Redesigning a minibinder against a Penaeus carboxylesterase

The surface this binder covered on its target, JHE-like carboxylesterase 1 from Penaeus, consisted of an exposed β-strand, the loops at its ends and a neighbouring helix. All structures and binding changes here came from computation, with no laboratory measurement.

Target sequence: MVWIHGGAFLVGGAWEYGPLPLLTRDVVLVTLQYRLGTLGFLSTEDPALPGNLGLKDQTAALRWVRENIRDLGGDPDKVTVFGQGAGAASAHLQVLSPQAEGLFRRAILQSGNALSPWALRNDHRHTASVVGRVFNCSAAENTSTNNSSLSSPVDLNSTALVDCLRKIPFQQLVVIPSAFVKWLSVPQVMTPRVDGVFLRAHPASLLRSGLYNEVDLISGVTEVEGALAALATLGNPHLKKALLDDFASVAPALLGFEGEEEALQLARTVFGAYLPGAQVNEGTLRGLAQLISDGAYNVPNAEVLRLHCKRGRGRVFAYRLQHRGLVGATDLFNSSVGYMCRQIRLEIET

Starting binder sequence: SHVVLPFPFFLNGGGGEVDAEFERQMKIDEEKVAKVKDPALRKRLKRILRKARKIHRRIKRARDNGDADPDVQVKIQVIAPDRN

Predicted complex (target, then binder):
Amino acid sequence: MVWIHGGAFLVGGAWEYGPLPLLTRDVVLVTLQYRLGTLGFLSTEDPALPGNLGLKDQTAALRWVRENIRDLGGDPDKVTVFGQGAGAASAHLQVLSPQAEGLFRRAILQSGNALSPWALRNDHRHTASVVGRVFNCSAAENTSTNNSSLSSPVDLNSTALVDCLRKIPFQQLVVIPSAFVKWLSVPQVMTPRVDGVFLRAHPASLLRSGLYNEVDLISGVTEVEGALAALATLGNPHLKKALLDDFASVAPALLGFEGEEEALQLARTVFGAYLPGAQVNEGTLRGLAQLISDGAYNVPNAEVLRLHCKRGRGRVFAYRLQHRGLVGATDLFNSSVGYMCRQIRLEIET
Amino acid sequence: SHVVLPFPFFLNGGGGEVDAEFERQMKIDEEKVAKVKDPALRKRLKRILRKARKIHRRIKRARDNGDADPDVQVKIQVIAPDRN
Repeated sequence: MVWIHGGAFLVGGAWEYGPLPLLTRDVVLVTLQYRLGTLGFLSTEDPALPGNLGLKDQTAALRWVRENIRDLGGDPDKVTVFGQGAGAASAHLQVLSPQAEGLFRRAILQSGNALSPWALRNDHRHTASVVGRVFNCSAAENTSTNNSSLSSPVDLNSTALVDCLRKIPFQQLVVIPSAFVKWLSVPQVMTPRVDGVFLRAHPASLLRSGLYNEVDLISGVTEVEGALAALATLGNPHLKKALLDDFASVAPALLGFEGEEEALQLARTVFGAYLPGAQVNEGTLRGLAQLISDGAYNVPNAEVLRLHCKRGRGRVFAYRLQHRGLVGATDLFNSSVGYMCRQIRLEIET
Repeated sequence: SHVVLPFPFFLNGGGGEVDAEFERQMKIDEEKVAKVKDPALRKRLKRILRKARKIHRRIKRARDNGDADPDVQVKIQVIAPDRN
């Protein structure tokens, strides 16, 4: 069962007591199902399919909450958005979008944000052309010209592609993202993108420039983010082989180096620092777990907290869950949350 | 007694199947509220049920009139508390 639906919203009371007491009180819980994978995030990078459809679904839900939640016992002036993993990245992208201005006051980011390696790509047009070939919605056929000189991916007829794909049964479209995966869930090709409307620039640029919605923020990670991925890799020969054989594509994607000129060399350097001899075995398991934890979770989380604290647009709180349990919204209830920013920092303990 | 009242709303798409799902859930919620012993709580919950039906009718009218945003497809589930 896919826990990729980390889109739960809380509507609650006074925020001076912090978000945790509100989560344990009489609150209206809103969950949503937005378009995912191919249906939500495929893009031709043009008006035919601009992308971010799943994020626009979430924003429409937030507007609906503002307009209707009072009739259902909620307070539209005290909306908290929260999610885990991709849901946390989505929540953070709503903070960064002018389309969501004034719709919520608080965000809770659990093991994910807009700087997470899986949160953003810039190659959606290439992905769309590959999907078109898989379903025989060829861009070359859809250009329908007698020209012999043009290369097919650059000459994609986006309108014809979209019209063709709309005829494909959704059951076939929803499995396509898995066909791109090489190792565990890497790469994620059906992601948000900078579209110039919903997301106007790269998240790091928006955060540095203070061009985001003023909200109070809680962001954190668990102690063991990479442990399950590392154990799964060591315990499954196919995953171990995939990580090693497809290293040039997997490692940059895992670490957020995709599209960098030196991406492969950077990935090799990082792996060498964490894994002695650059080998995946029982002796390097802890190193692999730490690499995944740092690269995919701890470093993006620390950077987001630093950038939010530097601009000072709302209060910023950090947590680190040290309890060895299932990760989820309920884990916040078993930890203390501390103020983060300036020279005074509080660590969260369990 | 804690009563949980989920309300499924669809902001575009689905047609008759969406309306049937909403009505099925509303019948379940109405049965739960009918079993609430506290008269004041039962009256409040009945008011919430009426508001939920009114919201659904507005969504259905917008869909039927072609006023729904064609670029939005989202299911919203609201879980109302039994105390307000």

In the starting model, the binder's second strand ran along target strand V27–Q33, while its first strand and second helix lay against the target helix bearing W64, N68 and L72. Each variant was built on the current lead, initially the starting binder, and compared with it. All mutations were in the binder.

1. If the binder took on F9Y, its engagement with the target would likely be severely impaired. In the first strand, F9 had packed against target W64 and L72, whereas tyrosine found no stable contact. Binder Q77 gained a hydrogen bond to target T31, but binder K75 lost its packing on target Q33. The added hydroxyl was probably hard to accommodate on this nonpolar patch, and F9 was retained.

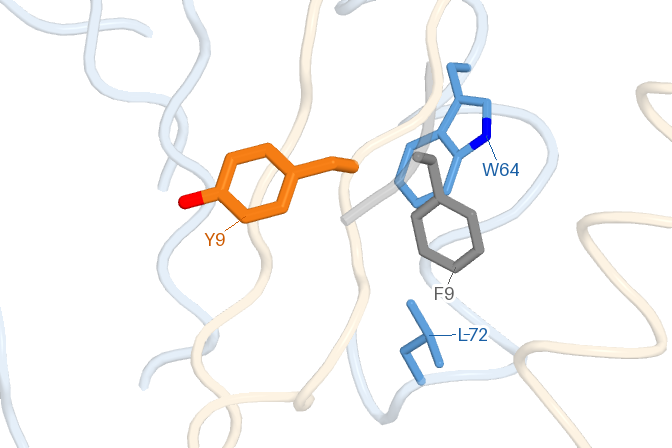
F9Y beside target W64 and L72, with the old side chain in gray, the new one in orange and target residues in blue. Dashes in these pictures mark polar contacts in a single prediction; some don't hold up in repeat predictions, and the text doesn't count them.

2. Under L11H and R83I, predicted affinity went down sharply. First-strand L11 had rested on target W64; histidine did not, and binder F9 also lost its hold on W64 and L72. At the end of the second strand, isoleucine gave up arginine's faint contact with target D26. A polar residue disturbing the hydrophobic cluster was a plausible cause, but the mutations were not tested separately. Neither was kept.

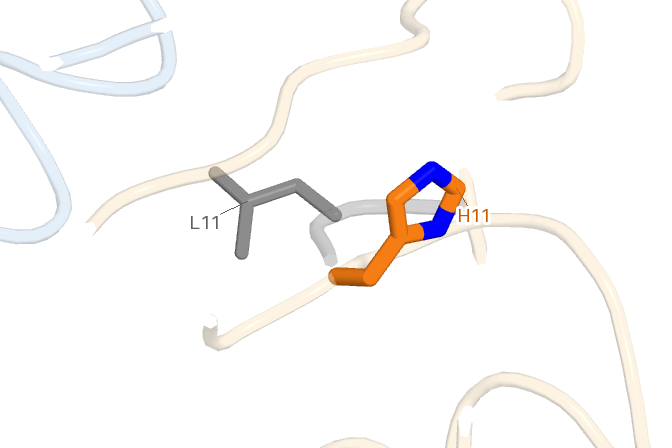
L11H, with the old binder laid onto the new pose and no target residue close enough to draw.

3. The predicted binding of the R83K, N84Y variant paralleled that of the current lead. Where arginine had only brushed target D26, lysine packed against it and formed a salt bridge. The terminal binder residue, 84, had no stable contact before or after. Exposed charge pairs often gain little because water competes for them, which may explain why the lead stayed unchanged.

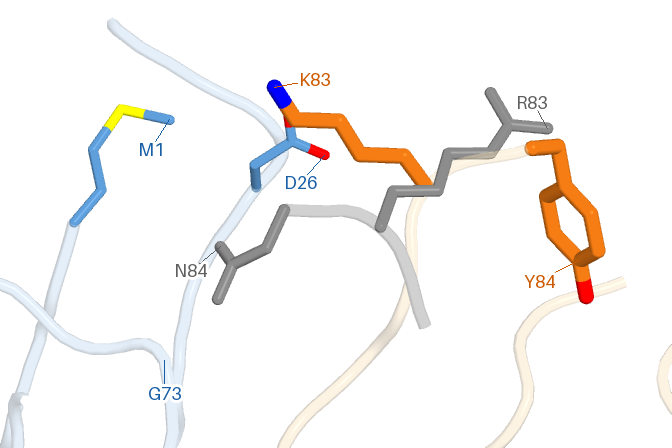
R83K and N84Y with target M1, D26 and G73.

4. With Q77L, engagement with the target would likely be preserved. This second-strand position kept its backbone hydrogen bonding with target T31, and leucine added packing on target W15. Binder V4 and I79 also reached target L23. The extra nonpolar contact brought no predicted advantage, suggesting that the backbone pairing mattered more here than the side chain. Q77 remained.

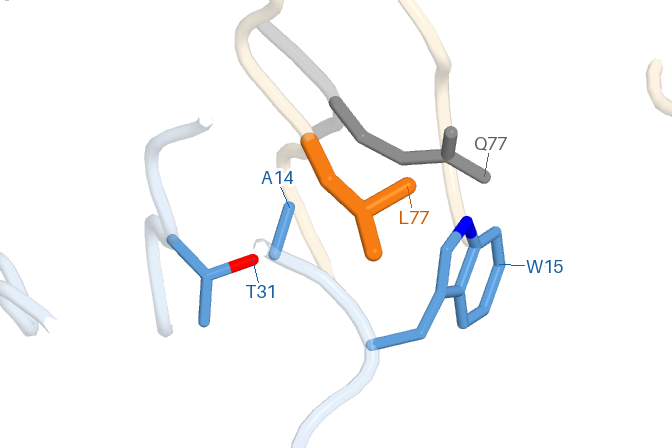
Q77L with target A14, W15 and T31.

5. Under F7H and Q73H, computed affinity fell steeply. First-strand F7 had packed on target L72, a contact histidine failed to maintain. In the loop before the second strand, H73 behaved like glutamine, packing on target R35 and hydrogen bonding through its backbone to target D57. Binder H2 gained a hydrogen bond to the backbone of target R25. Suspicion fell on placing a polar ring near L72, though neither mutation was isolated, and both were discarded.

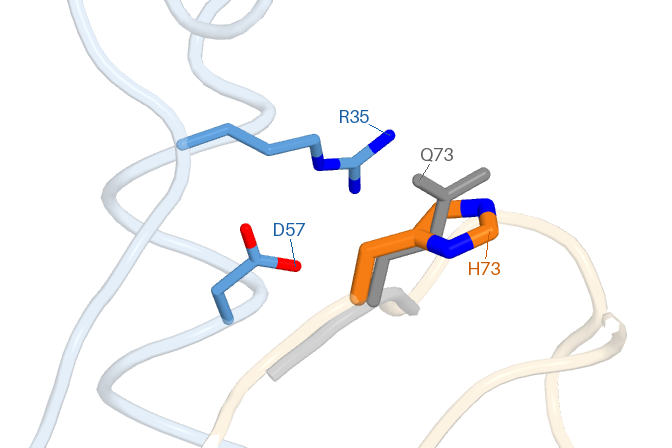
Q73H with target R35 and D57.

6. The F9L variant's predicted binding fell far short of the current lead's. Leucine did not reproduce phenylalanine's packing on target W64 and L72, and binder K75 again lost target Q33. New contacts from binder H2 and I79 to target L23 did not compensate. Taken with F9Y, this suggested that the site needed the size and flat shape of a phenyl ring, without a polar tip. F9 stayed.

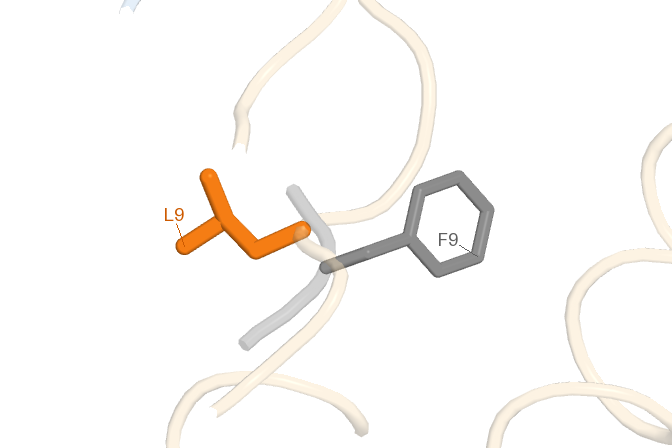
F9L, with the old binder laid onto the new pose and no target residue near enough to show.

7. If the binder took on P81I, its engagement would likely be enhanced. Late in the second strand, proline had packed on target V27 and V28. Isoleucine kept the V27 packing and added backbone hydrogen bonding with that residue, while the backbone of binder R83 bonded to target D26. Proline lacks an amide hydrogen, so replacing it with a strand-favoring residue probably let the pairing extend. This variant became the current lead.

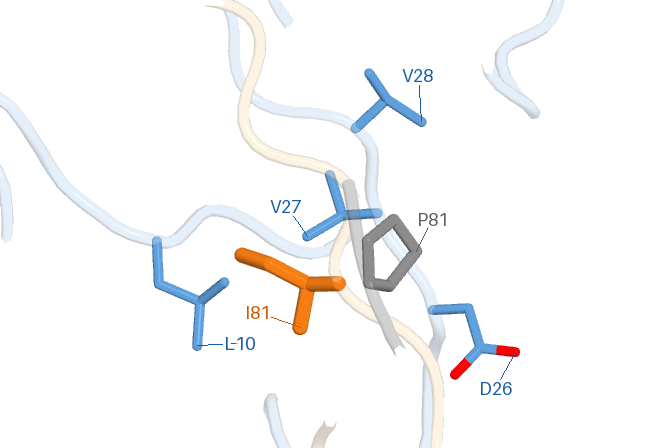
P81I with target L10, D26, V27 and V28.

8. Under F7I, predicted affinity went up. In the current lead, F7 only grazed target L72, and isoleucine had no stable target contact. The backbone bonds from binder I81 to target V27 and from binder R83 to target D26 also disappeared, so the contacts did not explain the gain. Isoleucine may have suited the binder's own first strand, staying nonpolar where histidine had not. F7I was carried forward alongside P81I.

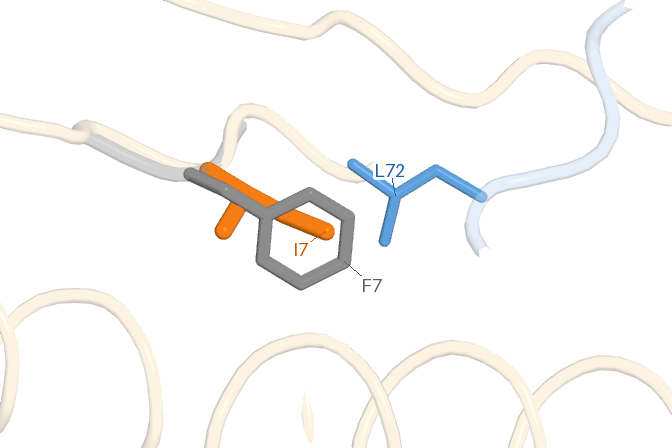
F7I with target L72.

9. The A62K variant's modelled binding matched that of the current lead. This position in the second helix had no stable target contact as either alanine or lysine. The added charge apparently had no partner on the target, and the mutation was not adopted.

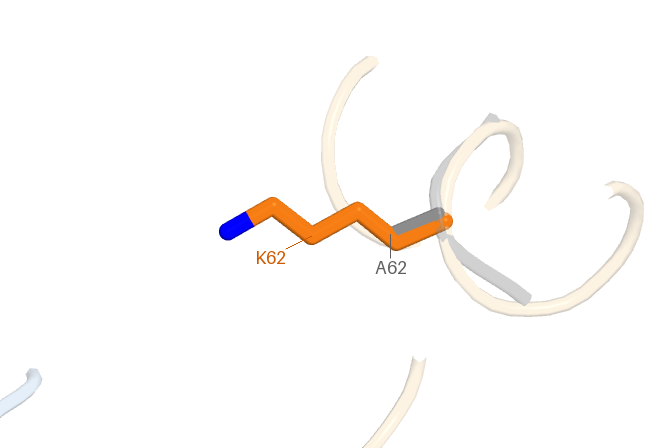
A62K, with no target residue close enough to draw.

10. Given Q73M, the binder's engagement would likely be maintained. Methionine preserved this loop position's packing on target R35 and its backbone hydrogen bond to target D57, and binder H2 picked up target L23. The glutamine amide therefore seemed dispensable, but with no predicted gain, Q73 was left in place.

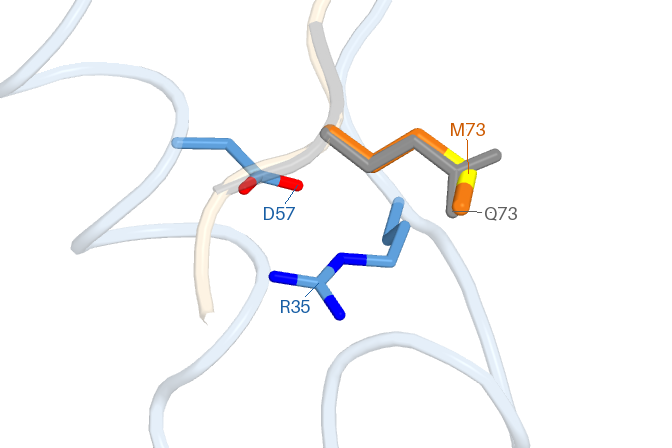
Q73M with target R35 and D57.

11. Under A80I and D82A, computed affinity rose. Neither second-strand position had made a stable contact; now I80 lightly touched target V27 and L72, and A82 grazed target D26. Binder I81 regained its packing and backbone pairing with V27, and binder R83 its backbone bond to D26. A β-branched residue may have steadied the strand, or removing a negative charge may have eased repulsion from D26. The credit could not be divided, and both mutations entered the current lead.

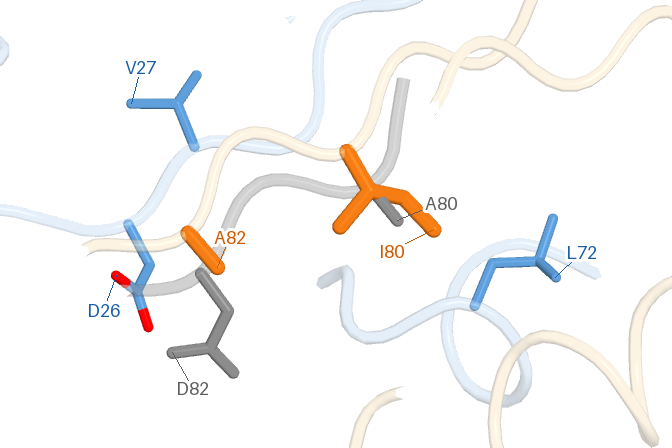
A80I and D82A with target D26, V27 and L72.

12. The A52L variant was predicted to underperform the current lead. In the second helix, alanine had only just reached target L72, and leucine packed against it. However, binder F9 lost L72, while binder V74 and I76 lost target Y34 and L32, respectively. The larger side chain probably crowded the site and shifted the binder, so A52 was kept.

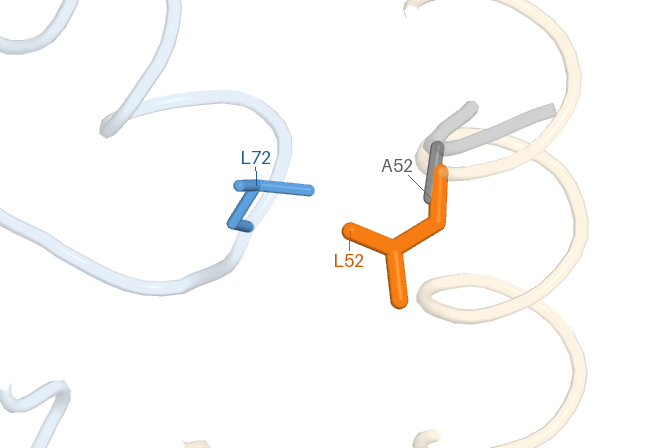
A52L with target L72.

13. If the binder took on Q73Y and A82G, its engagement would likely be unchanged. Tyrosine kept the packing on target R35 and the backbone bond to target D57, as histidine and methionine had. Glycine gave up alanine's slight contact with target D26. Both positions appeared tolerant, and the lead stood.

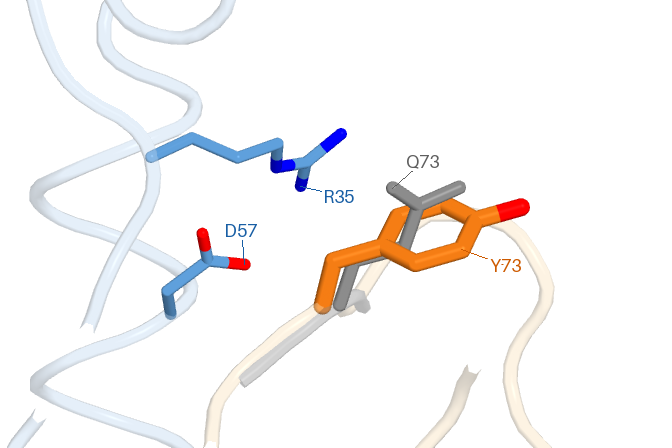
Q73Y with target R35 and D57.

14. Under R83S, predicted affinity held steady. Serine made the same backbone hydrogen bond to target D26 as arginine. A long, positive side chain thus seemed unnecessary at this end of the strand, consistent with the lack of benefit from the earlier lysine salt bridge. R83 was retained.

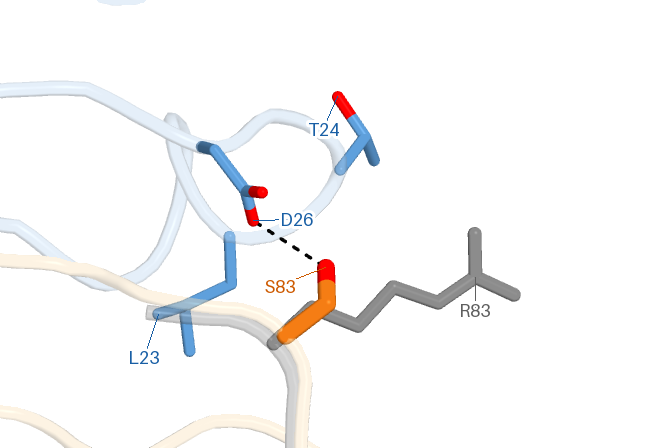
R83S with target L23, T24 and D26.

15. The A82L variant's expected binding was on a par with the current lead's. Leucine turned a glancing contact with target D26 into real packing, but a charged aspartate offers little reward to a hydrophobic side chain, which may be why nothing was gained. A82 stayed.

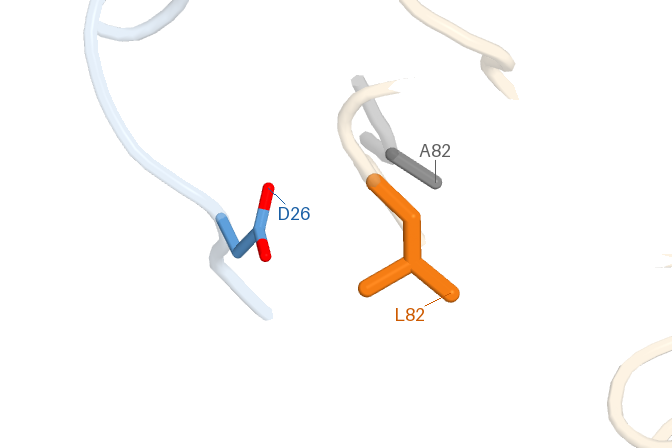
A82L with target D26.

16. With V72L and R83H, engagement would likely be preserved. In the binder loop, valine had packed on target A60, and leucine reached target D57 as well. H83 kept the backbone bond to target D26, while binder V74 and I76 lost target Y34 and L32. Gains and losses may have offset each other, and neither mutation was taken up.

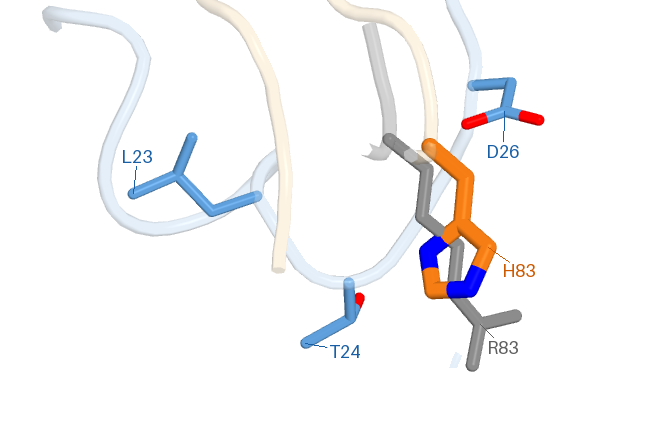
R83H with target L23, T24 and D26.

17. Under I80V, modelled affinity stayed about level. Valine touched target V27 and L72 as lightly as isoleucine had. Both are β-branched and favor strands, so isoleucine's extra carbon apparently added little. The lead kept I80.

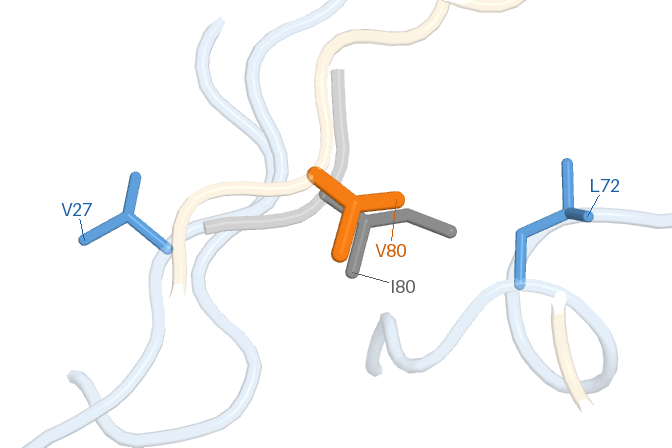
I80V with target V27 and L72.

The best design overall carried F7I, A80I, P81I and D82A. Its predicted binding was far better than that of the starting binder, and its interface was modelled with confidence.

Final binder sequence: SHVVLPIPFFLNGGGGEVDAEFERQMKIDEEKVAKVKDPALRKRLKRILRKARKIHRRIKRARDNGDADPDVQVKIQVIIIARN

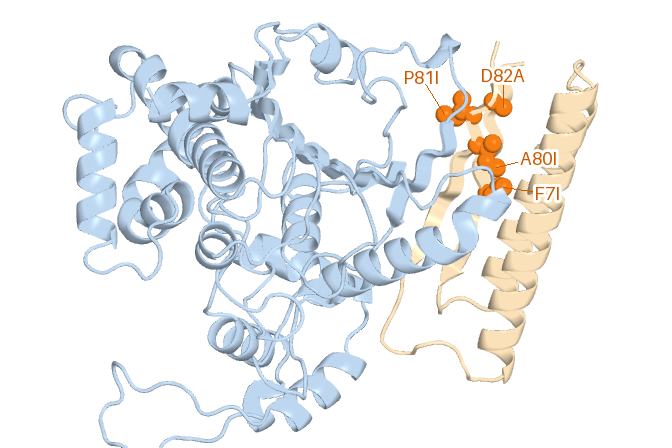
The final complex, with the target in pale blue, the binder in pale orange and side chains that differ from the start as orange spheres.

For this target, the predictions favored a binder strand whose backbone paired at positions 75, 77, 79 and 81 with target Q33, T31, L29 and V27. They preferred isoleucine to proline at binder 81, along with a β-branched residue at 80 and an uncharged one at 82. Binder positions 73, 77 and 83 bonded through their backbones and accepted different side chains without predicted benefit.

The predictions also favored close nonpolar packing around target W64 and L72, supplied by binder F9, L11, I48, I55, I76 and V78. At the rim of that patch, binder K51 formed a salt bridge with target D71 and binder R58 hydrogen bonded to target N68, though neither was varied. Binder position 9 did best as phenylalanine, 7 as isoleucine and 52 as a small alanine. The changes to avoid were tyrosine or leucine at 9, added bulk at 52 and, less certainly, histidine at 7 or 11.